# An antibody Fv against a Notoacmeibacter HPt domain

This site posed a problem of mixed chemistry. On a mostly helical surface, leucine, isoleucine and tyrosine side chains lay among arginines and carboxylates, so a binder had to cover nonpolar patches while accommodating both kinds of charge. The target was an HPt domain-containing protein from Notoacmeibacter, possibly just one domain of it.

Target sequence: MSGHEFDQAAFDELLAIFDEERIEAFIANLRQLSIGLTRGDVTAVDDIEMRAHKLASRAGILGCSRLSELSLVLEQACRDRRDLRAPLSAVEDEAERTSLYFDARMVDRRKRMAR

Starting Fv: VH: DVQLQESGPSLVKPSQTLSLTCSVTGDSITRNYLSWIRKFPGNRLEYMGYVVGEEYTAYNPSLKSRISITRDTSKNQYYLDLNSVTTEDTATYYCANGFLKYWGQGTLVTVSA VL: DIVLTQSPATLSVTPGNSVSLSCRASQSVSDFLHWYQQKSHESPRLLIKYVSRLESGIPSRFRGRGRGTRFRLSINSVETEDFGMYFCQQSSSYHRTFGGGTKLEIK

HC and LC mark the antibody's heavy and light chains, each numbered sequentially, and residues without a prefix belong to the target. All structures and all effects of substitutions came from computational prediction, and none was measured. Each step was built on the current lead and compared with it.

## The LC loops around I35 and R39

Step 1 combined HC T30S with LC D31R, LC Y50Q and LC R53K. The predicted outcome was a large loss of affinity, with no reliable model of the complex. In the starting design, LC D31 in CDR1 paired with R39, and LC Y50 in CDR2 lay against I35. LC R53 bound E92 and the T38 backbone, while HC T30 only grazed the target. Placing arginine opposite R39 plausibly turned attraction into repulsion, though glutamine also removed an aromatic ring.

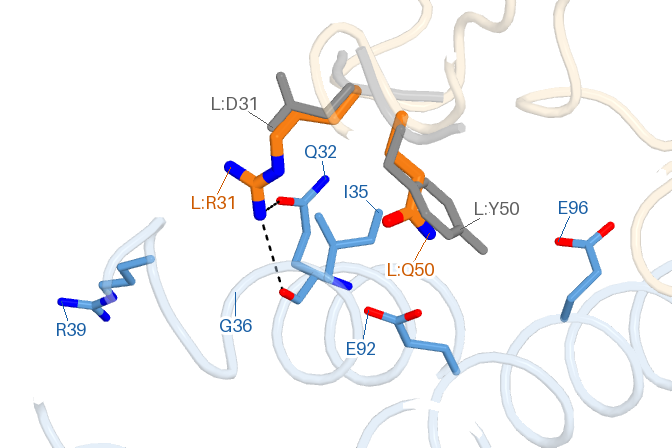
LC Y50Q and LC D31R near I35, R39, E92 and E96, with old side chains gray, new ones orange and target residues blue. These views use one predicted model apiece and draw its polar contacts as dashes; some don't hold up in repeat predictions, and the text doesn't count them.

In step 2, HC G53D with LC F32Y appeared strongly detrimental to predicted binding, and the Fv found no dependable placement. LC F32 had rested on R31 and I35, where an added hydroxyl might have lacked room or a partner. HC G53 made no lasting contact, but replacing glycine could have strained its CDR2 loop.

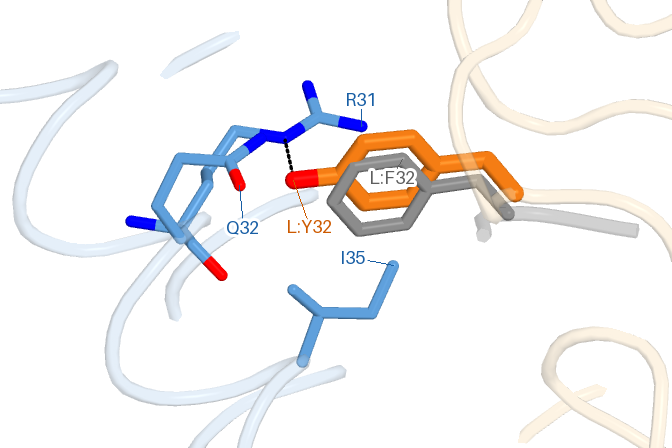
LC F32Y beside R31, Q32 and I35.

Step 3 tested LC F32N with LC Y50F, and the computed verdict was a heavy loss, without a trustworthy complex. Both original rings had covered I35. Asparagine offered little nonpolar surface for that job, while phenylalanine kept the ring at LC 50 and lost only its hydroxyl. The asparagine seemed the likelier cause, but was not tested alone.

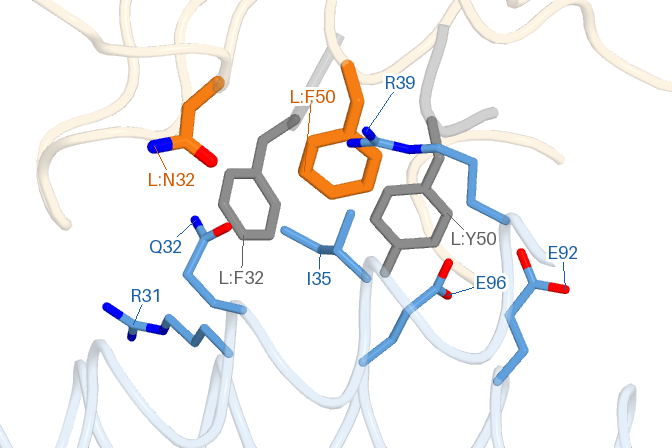
LC Y50F and LC F32N around R31, I35, R39 and E96.

## Contacts spread across both chains

When HC Y56S, LC K49Y, LC S91V and LC R96L entered the current lead in step 4, predicted binding fell sharply and the docking became uncertain. HC Y56 in CDR2 had spanned Q8, Y101 and R105, which serine was too short to do. Framework residue LC K49 had paired with E92 and D93. In CDR3, LC R96 had paired with E96, and the LC S91 backbone had hydrogen-bonded to R31. Removing both positive charges probably left the acidic patch poorly matched.

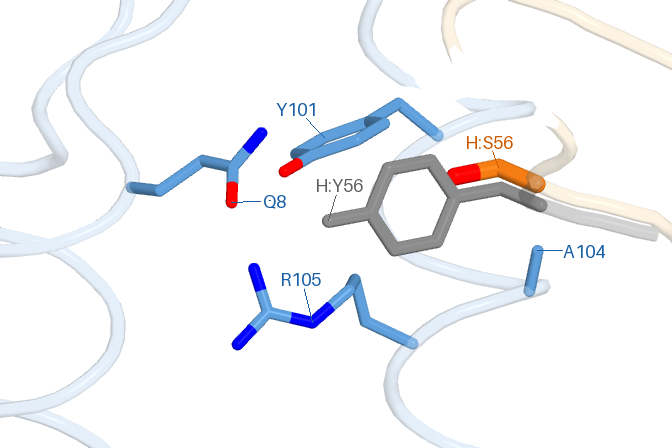
HC Y56S, overlaid on the earlier design's pose, with Q8, Y101, A104 and R105.

Introducing HC N32K, HC F99L, LC F32Y and LC S92Q in step 5 was predicted to lower binding greatly, leaving no credible arrangement. HC F99 in CDR3 had leaned on E96, the LC S92 backbone had bonded to R31, and HC N32 had no stable partner. LC F32Y recurred from step 2, which cast suspicion on that hydroxyl without isolating it.

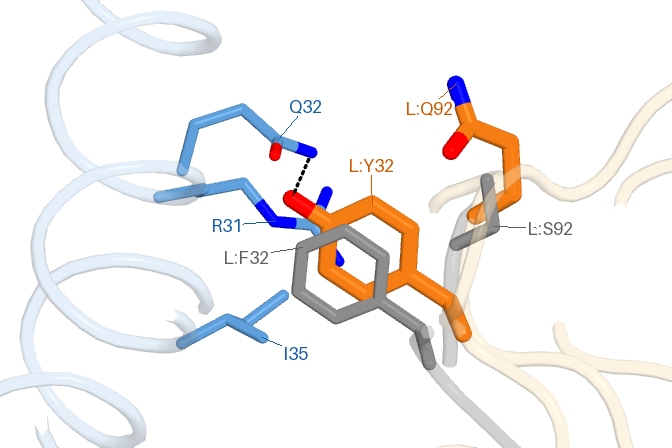
LC F32Y and LC S92Q next to R31, Q32 and I35.

Step 6 made HC V52Y, LC S30L, LC R53H and LC R96V, and the variant's modelled affinity seemed far below the current lead's. Its orientation was unresolved. Tyrosine added bulk where HC V52 had met Y101, and leucine could not keep the LC S30 hydrogen bond to Q32. Mostly neutral histidine and nonpolar valine were also poor replacements for the arginines that had paired with E92 and E96.

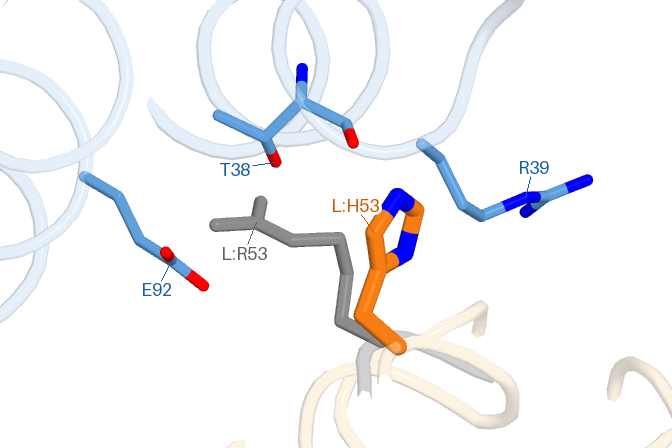
LC R53H, overlaid on the earlier design's pose, near T38, R39 and E92.

## HC CDR2 and the charged LC rim

Step 7 paired HC E55G with LC D31E. The predicted outcome was a large gain of affinity, and both substitutions were carried forward in a new lead. LC E31 kept the salt bridge to R39 and the contact with I35. HC 55 had no steady contact before or after, but its neighbor HC E54 now packed against F6 and Y101, and HC Y33 also reached Y101. Glycine may have let the loop settle closer, although the longer LC acid could also have contributed. The gain came even though HC R31 lost contacts with R66 and R97, and LC R96 lost its pairing with E96.

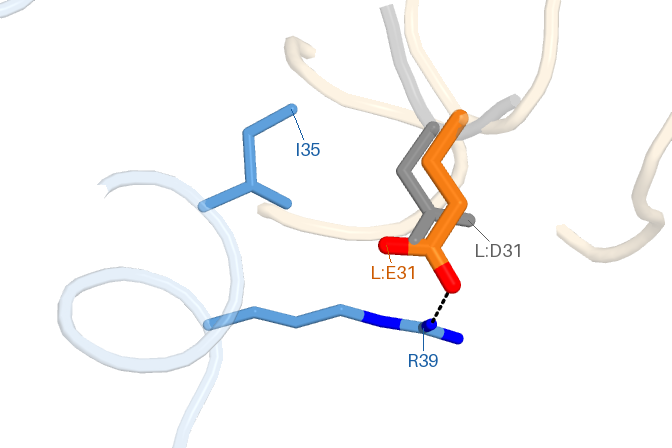
LC D31E with I35 and R39.

In step 8, the set of HC Y50D, HC E54K, LC E31Q and LC S91P appeared highly detrimental in the prediction, which yielded no convincing complex. HC Y50 had packed on L100 and A104 and hydrogen-bonded to their backbones, so aspartate put a short, charged group at a nonpolar patch. Lysine reversed the charge beside F6 and Y101, glutamine gave up the charge facing R39, and proline constrained a backbone that had bound R31. Any of these could have mattered.

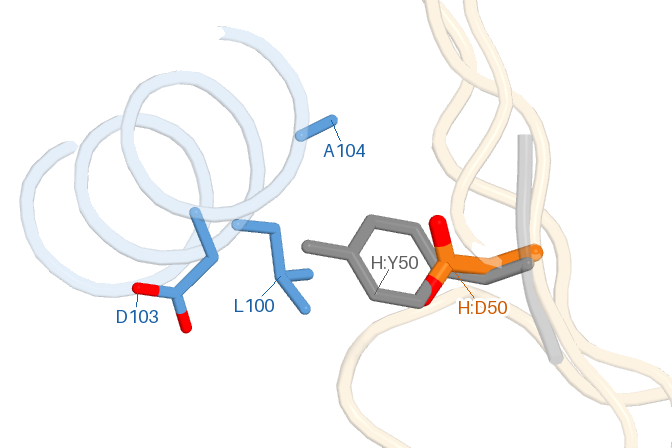
HC Y50D, overlaid on the earlier design's pose, beside L100, D103 and A104.

Step 9 assessed HC A58G with LC K49E; the computed verdict was strongly unfavorable, and no binding mode emerged clearly. HC A58 had only brushed A104 and V107, whereas LC K49 had formed salt bridges with E92 and E96. A glutamate facing those carboxylates was the most natural explanation.

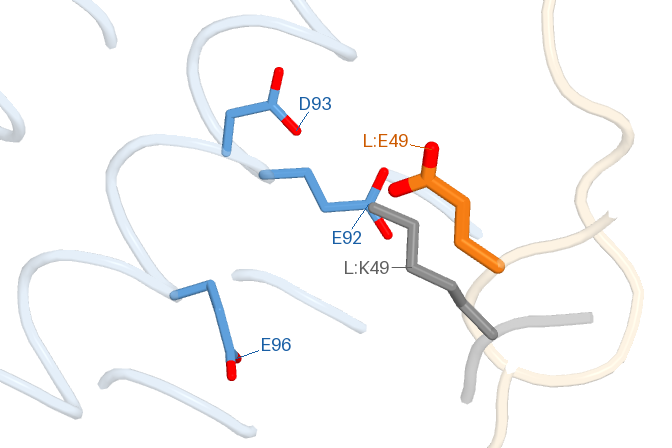
LC K49E facing E92, D93 and E96.

When HC Y50L, HC Y56L, LC S30L and LC Y50W were introduced in step 10, predicted binding declined, though the complex could still be modelled. HC L50 kept L100 but lost A104 and the tyrosine's backbone hydrogen bonds. HC L56 kept R105 and D108 but no longer covered Y101 or A104. LC W50 added packing on R39 while losing the hydrogen bond to E96, and LC 30 stayed marginal. The pattern suggested that these tyrosines supplied reach and polar contacts that hydrophobic bulk did not replace.

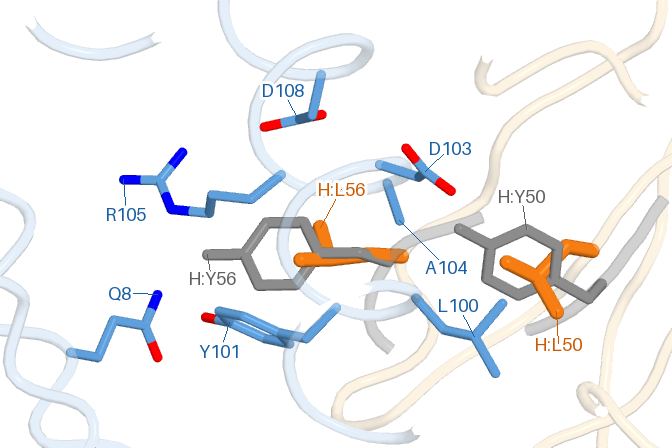
HC Y56L and HC Y50L along L100, Y101, A104, R105 and D108.

## The helix from E92 to D108

Introducing HC Y33H, HC F99L, LC S52D and LC R53K in step 11 was predicted to raise binding, and this variant became the current lead. In CDR1, HC H33 kept the packing on R97 and L100, let go of Y101 and added a hydrogen bond to the R97 backbone. HC L99 packed on D93 and E96, where phenylalanine had met E96 and R97. LC D52 turned a hydrogen bond with R39 into a salt bridge, and LC K53 preserved the links to T38 and E92. Better polar pairing may have driven the gain, but no substitution could be credited alone. HC F99L and LC R53K had also appeared in steps 5 and 1, so a poor combination did not rule out its members.

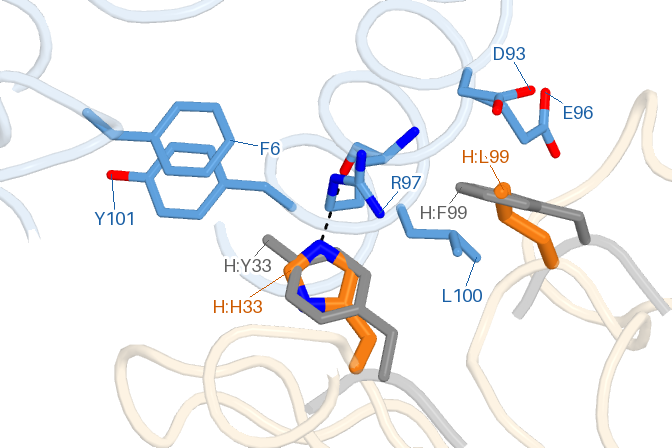
HC Y33H and HC F99L against D93, E96, R97 and L100.

Step 12 made HC R31F, HC Y56R, HC L99F and LC Y94V, and the computed affinity seemed much lower than the current lead's. HC F31 gave up a salt bridge with E5. HC R56 gained one with D108, but lost Y101 and sat near the like charges of R105 and R112. HC F99 lost D93, while LC V94 still met D103 and V107. HC E54 also left F6 and Q8, suggesting that the HC edge had loosened.

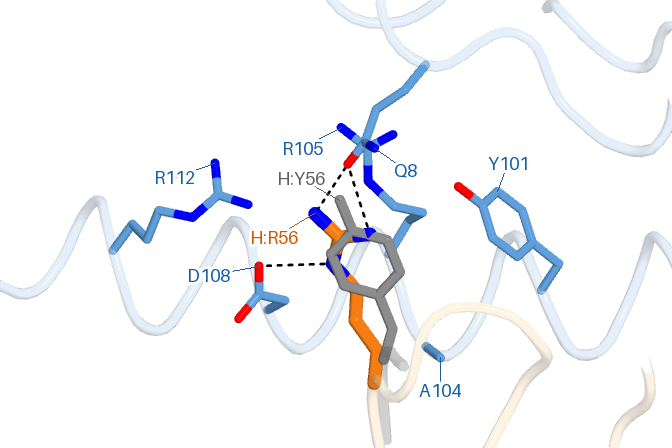
HC Y56R among Q8, Y101, R105, D108 and R112.

Step 13 joined HC T57A to LC R96Y. The predicted outcome was a large loss of affinity, and the Fv shifted on the target. In the current lead, LC R96 bridged to E96 and D103 and packed on L100, despite lying near R31. Tyrosine lost the salt bridges and merely skimmed L100. HC 57 was peripheral with either side chain, which pointed to the arginine's replacement as the likelier cause.

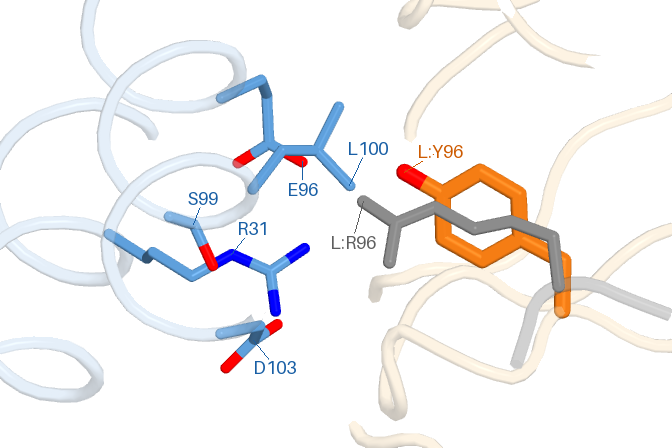
LC R96Y near R31, E96, L100 and D103.

In step 14, HC H33D with LC S91E appeared very damaging to modelled binding, and the complex could not be placed with confidence. HC H33 had engaged R97 and L100, and LC S91 had hydrogen-bonded to R31. Acids might look complementary to those arginines, but aspartate removed a packing ring and glutamate may have crowded a small site. Without a reliable structure, the cause stayed open.

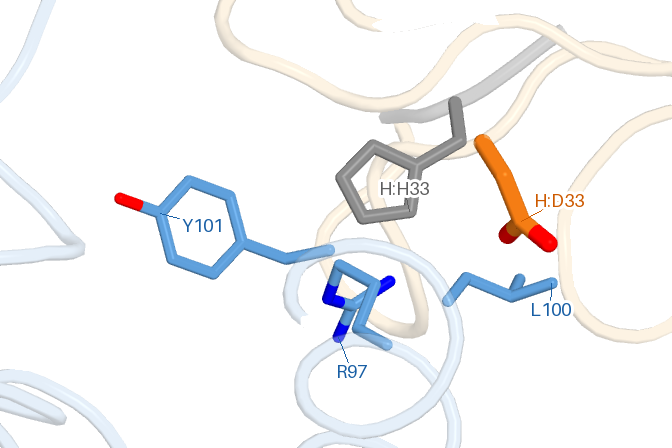
HC H33D, overlaid on the earlier design's pose, with R97, L100 and Y101.

Step 15 evaluated HC T30S with LC R96L, and the predicted verdict was detrimental, though less so than in step 13. HC 30 had no persistent contact either way. LC L96 did not engage the target, and the LC S91 side chain lost its bond to R31. LC K49 picked up E96, apparently without compensating. Every variant lacking LC R96 had fared worse, consistent with a need for a long positive side chain there.

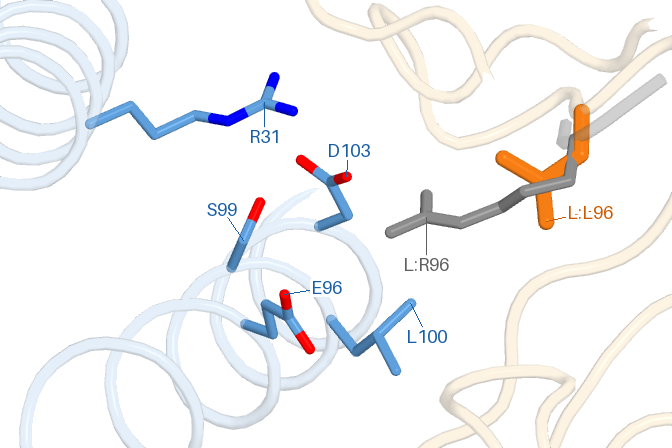
LC R96L near R31, E96, L100 and D103.

## The interface as a whole

The best design was the step 11 lead, predicted to bind far better than the start and modelled with a confident interface. It carried HC Y33H, HC E55G and HC F99L, with LC D31E, LC S52D and LC R53K.

Final Fv: VH: DVQLQESGPSLVKPSQTLSLTCSVTGDSITRNHLSWIRKFPGNRLEYMGYVVGEGYTAYNPSLKSRISITRDTSKNQYYLDLNSVTTEDTATYYCANGLLKYWGQGTLVTVSA VL: DIVLTQSPATLSVTPGNSVSLSCRASQSVSEFLHWYQQKSHESPRLLIKYVDKLESGIPSRFRGRGRGTRFRLSINSVETEDFGMYFCQQSSSYHRTFGGGTKLEIK

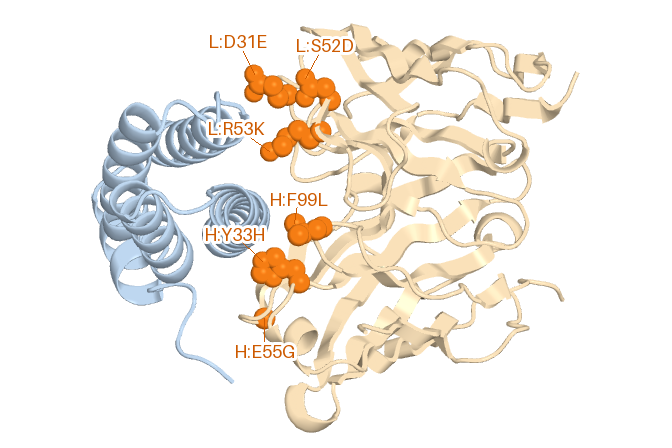
The final complex, with the target pale blue, the binder pale orange and side chains that differ from the start as orange spheres.

The predictions, all drawn from combined substitutions, favored aromatic cover for the nonpolar patches. HC Y50 and HC Y56 lay over L100, Y101 and A104 and also made hydrogen bonds, while LC F32 and LC Y50 covered I35. The best design added histidine at HC 33 against R97, leucine at HC 99 and glycine at HC 55, with a small serine at LC 91 beside R31.

Around those patches, the predictions favored matched charges: positive side chains at LC 49 and LC 53 for E92, arginine at LC 96 for E96 and D103, and acids at LC 31 and LC 52 near R39, with LC D52 making the final salt bridge. They disfavored combinations that reversed or removed these charges, replaced the HC 50 and HC 56 tyrosines, or put tyrosine or asparagine at LC 32.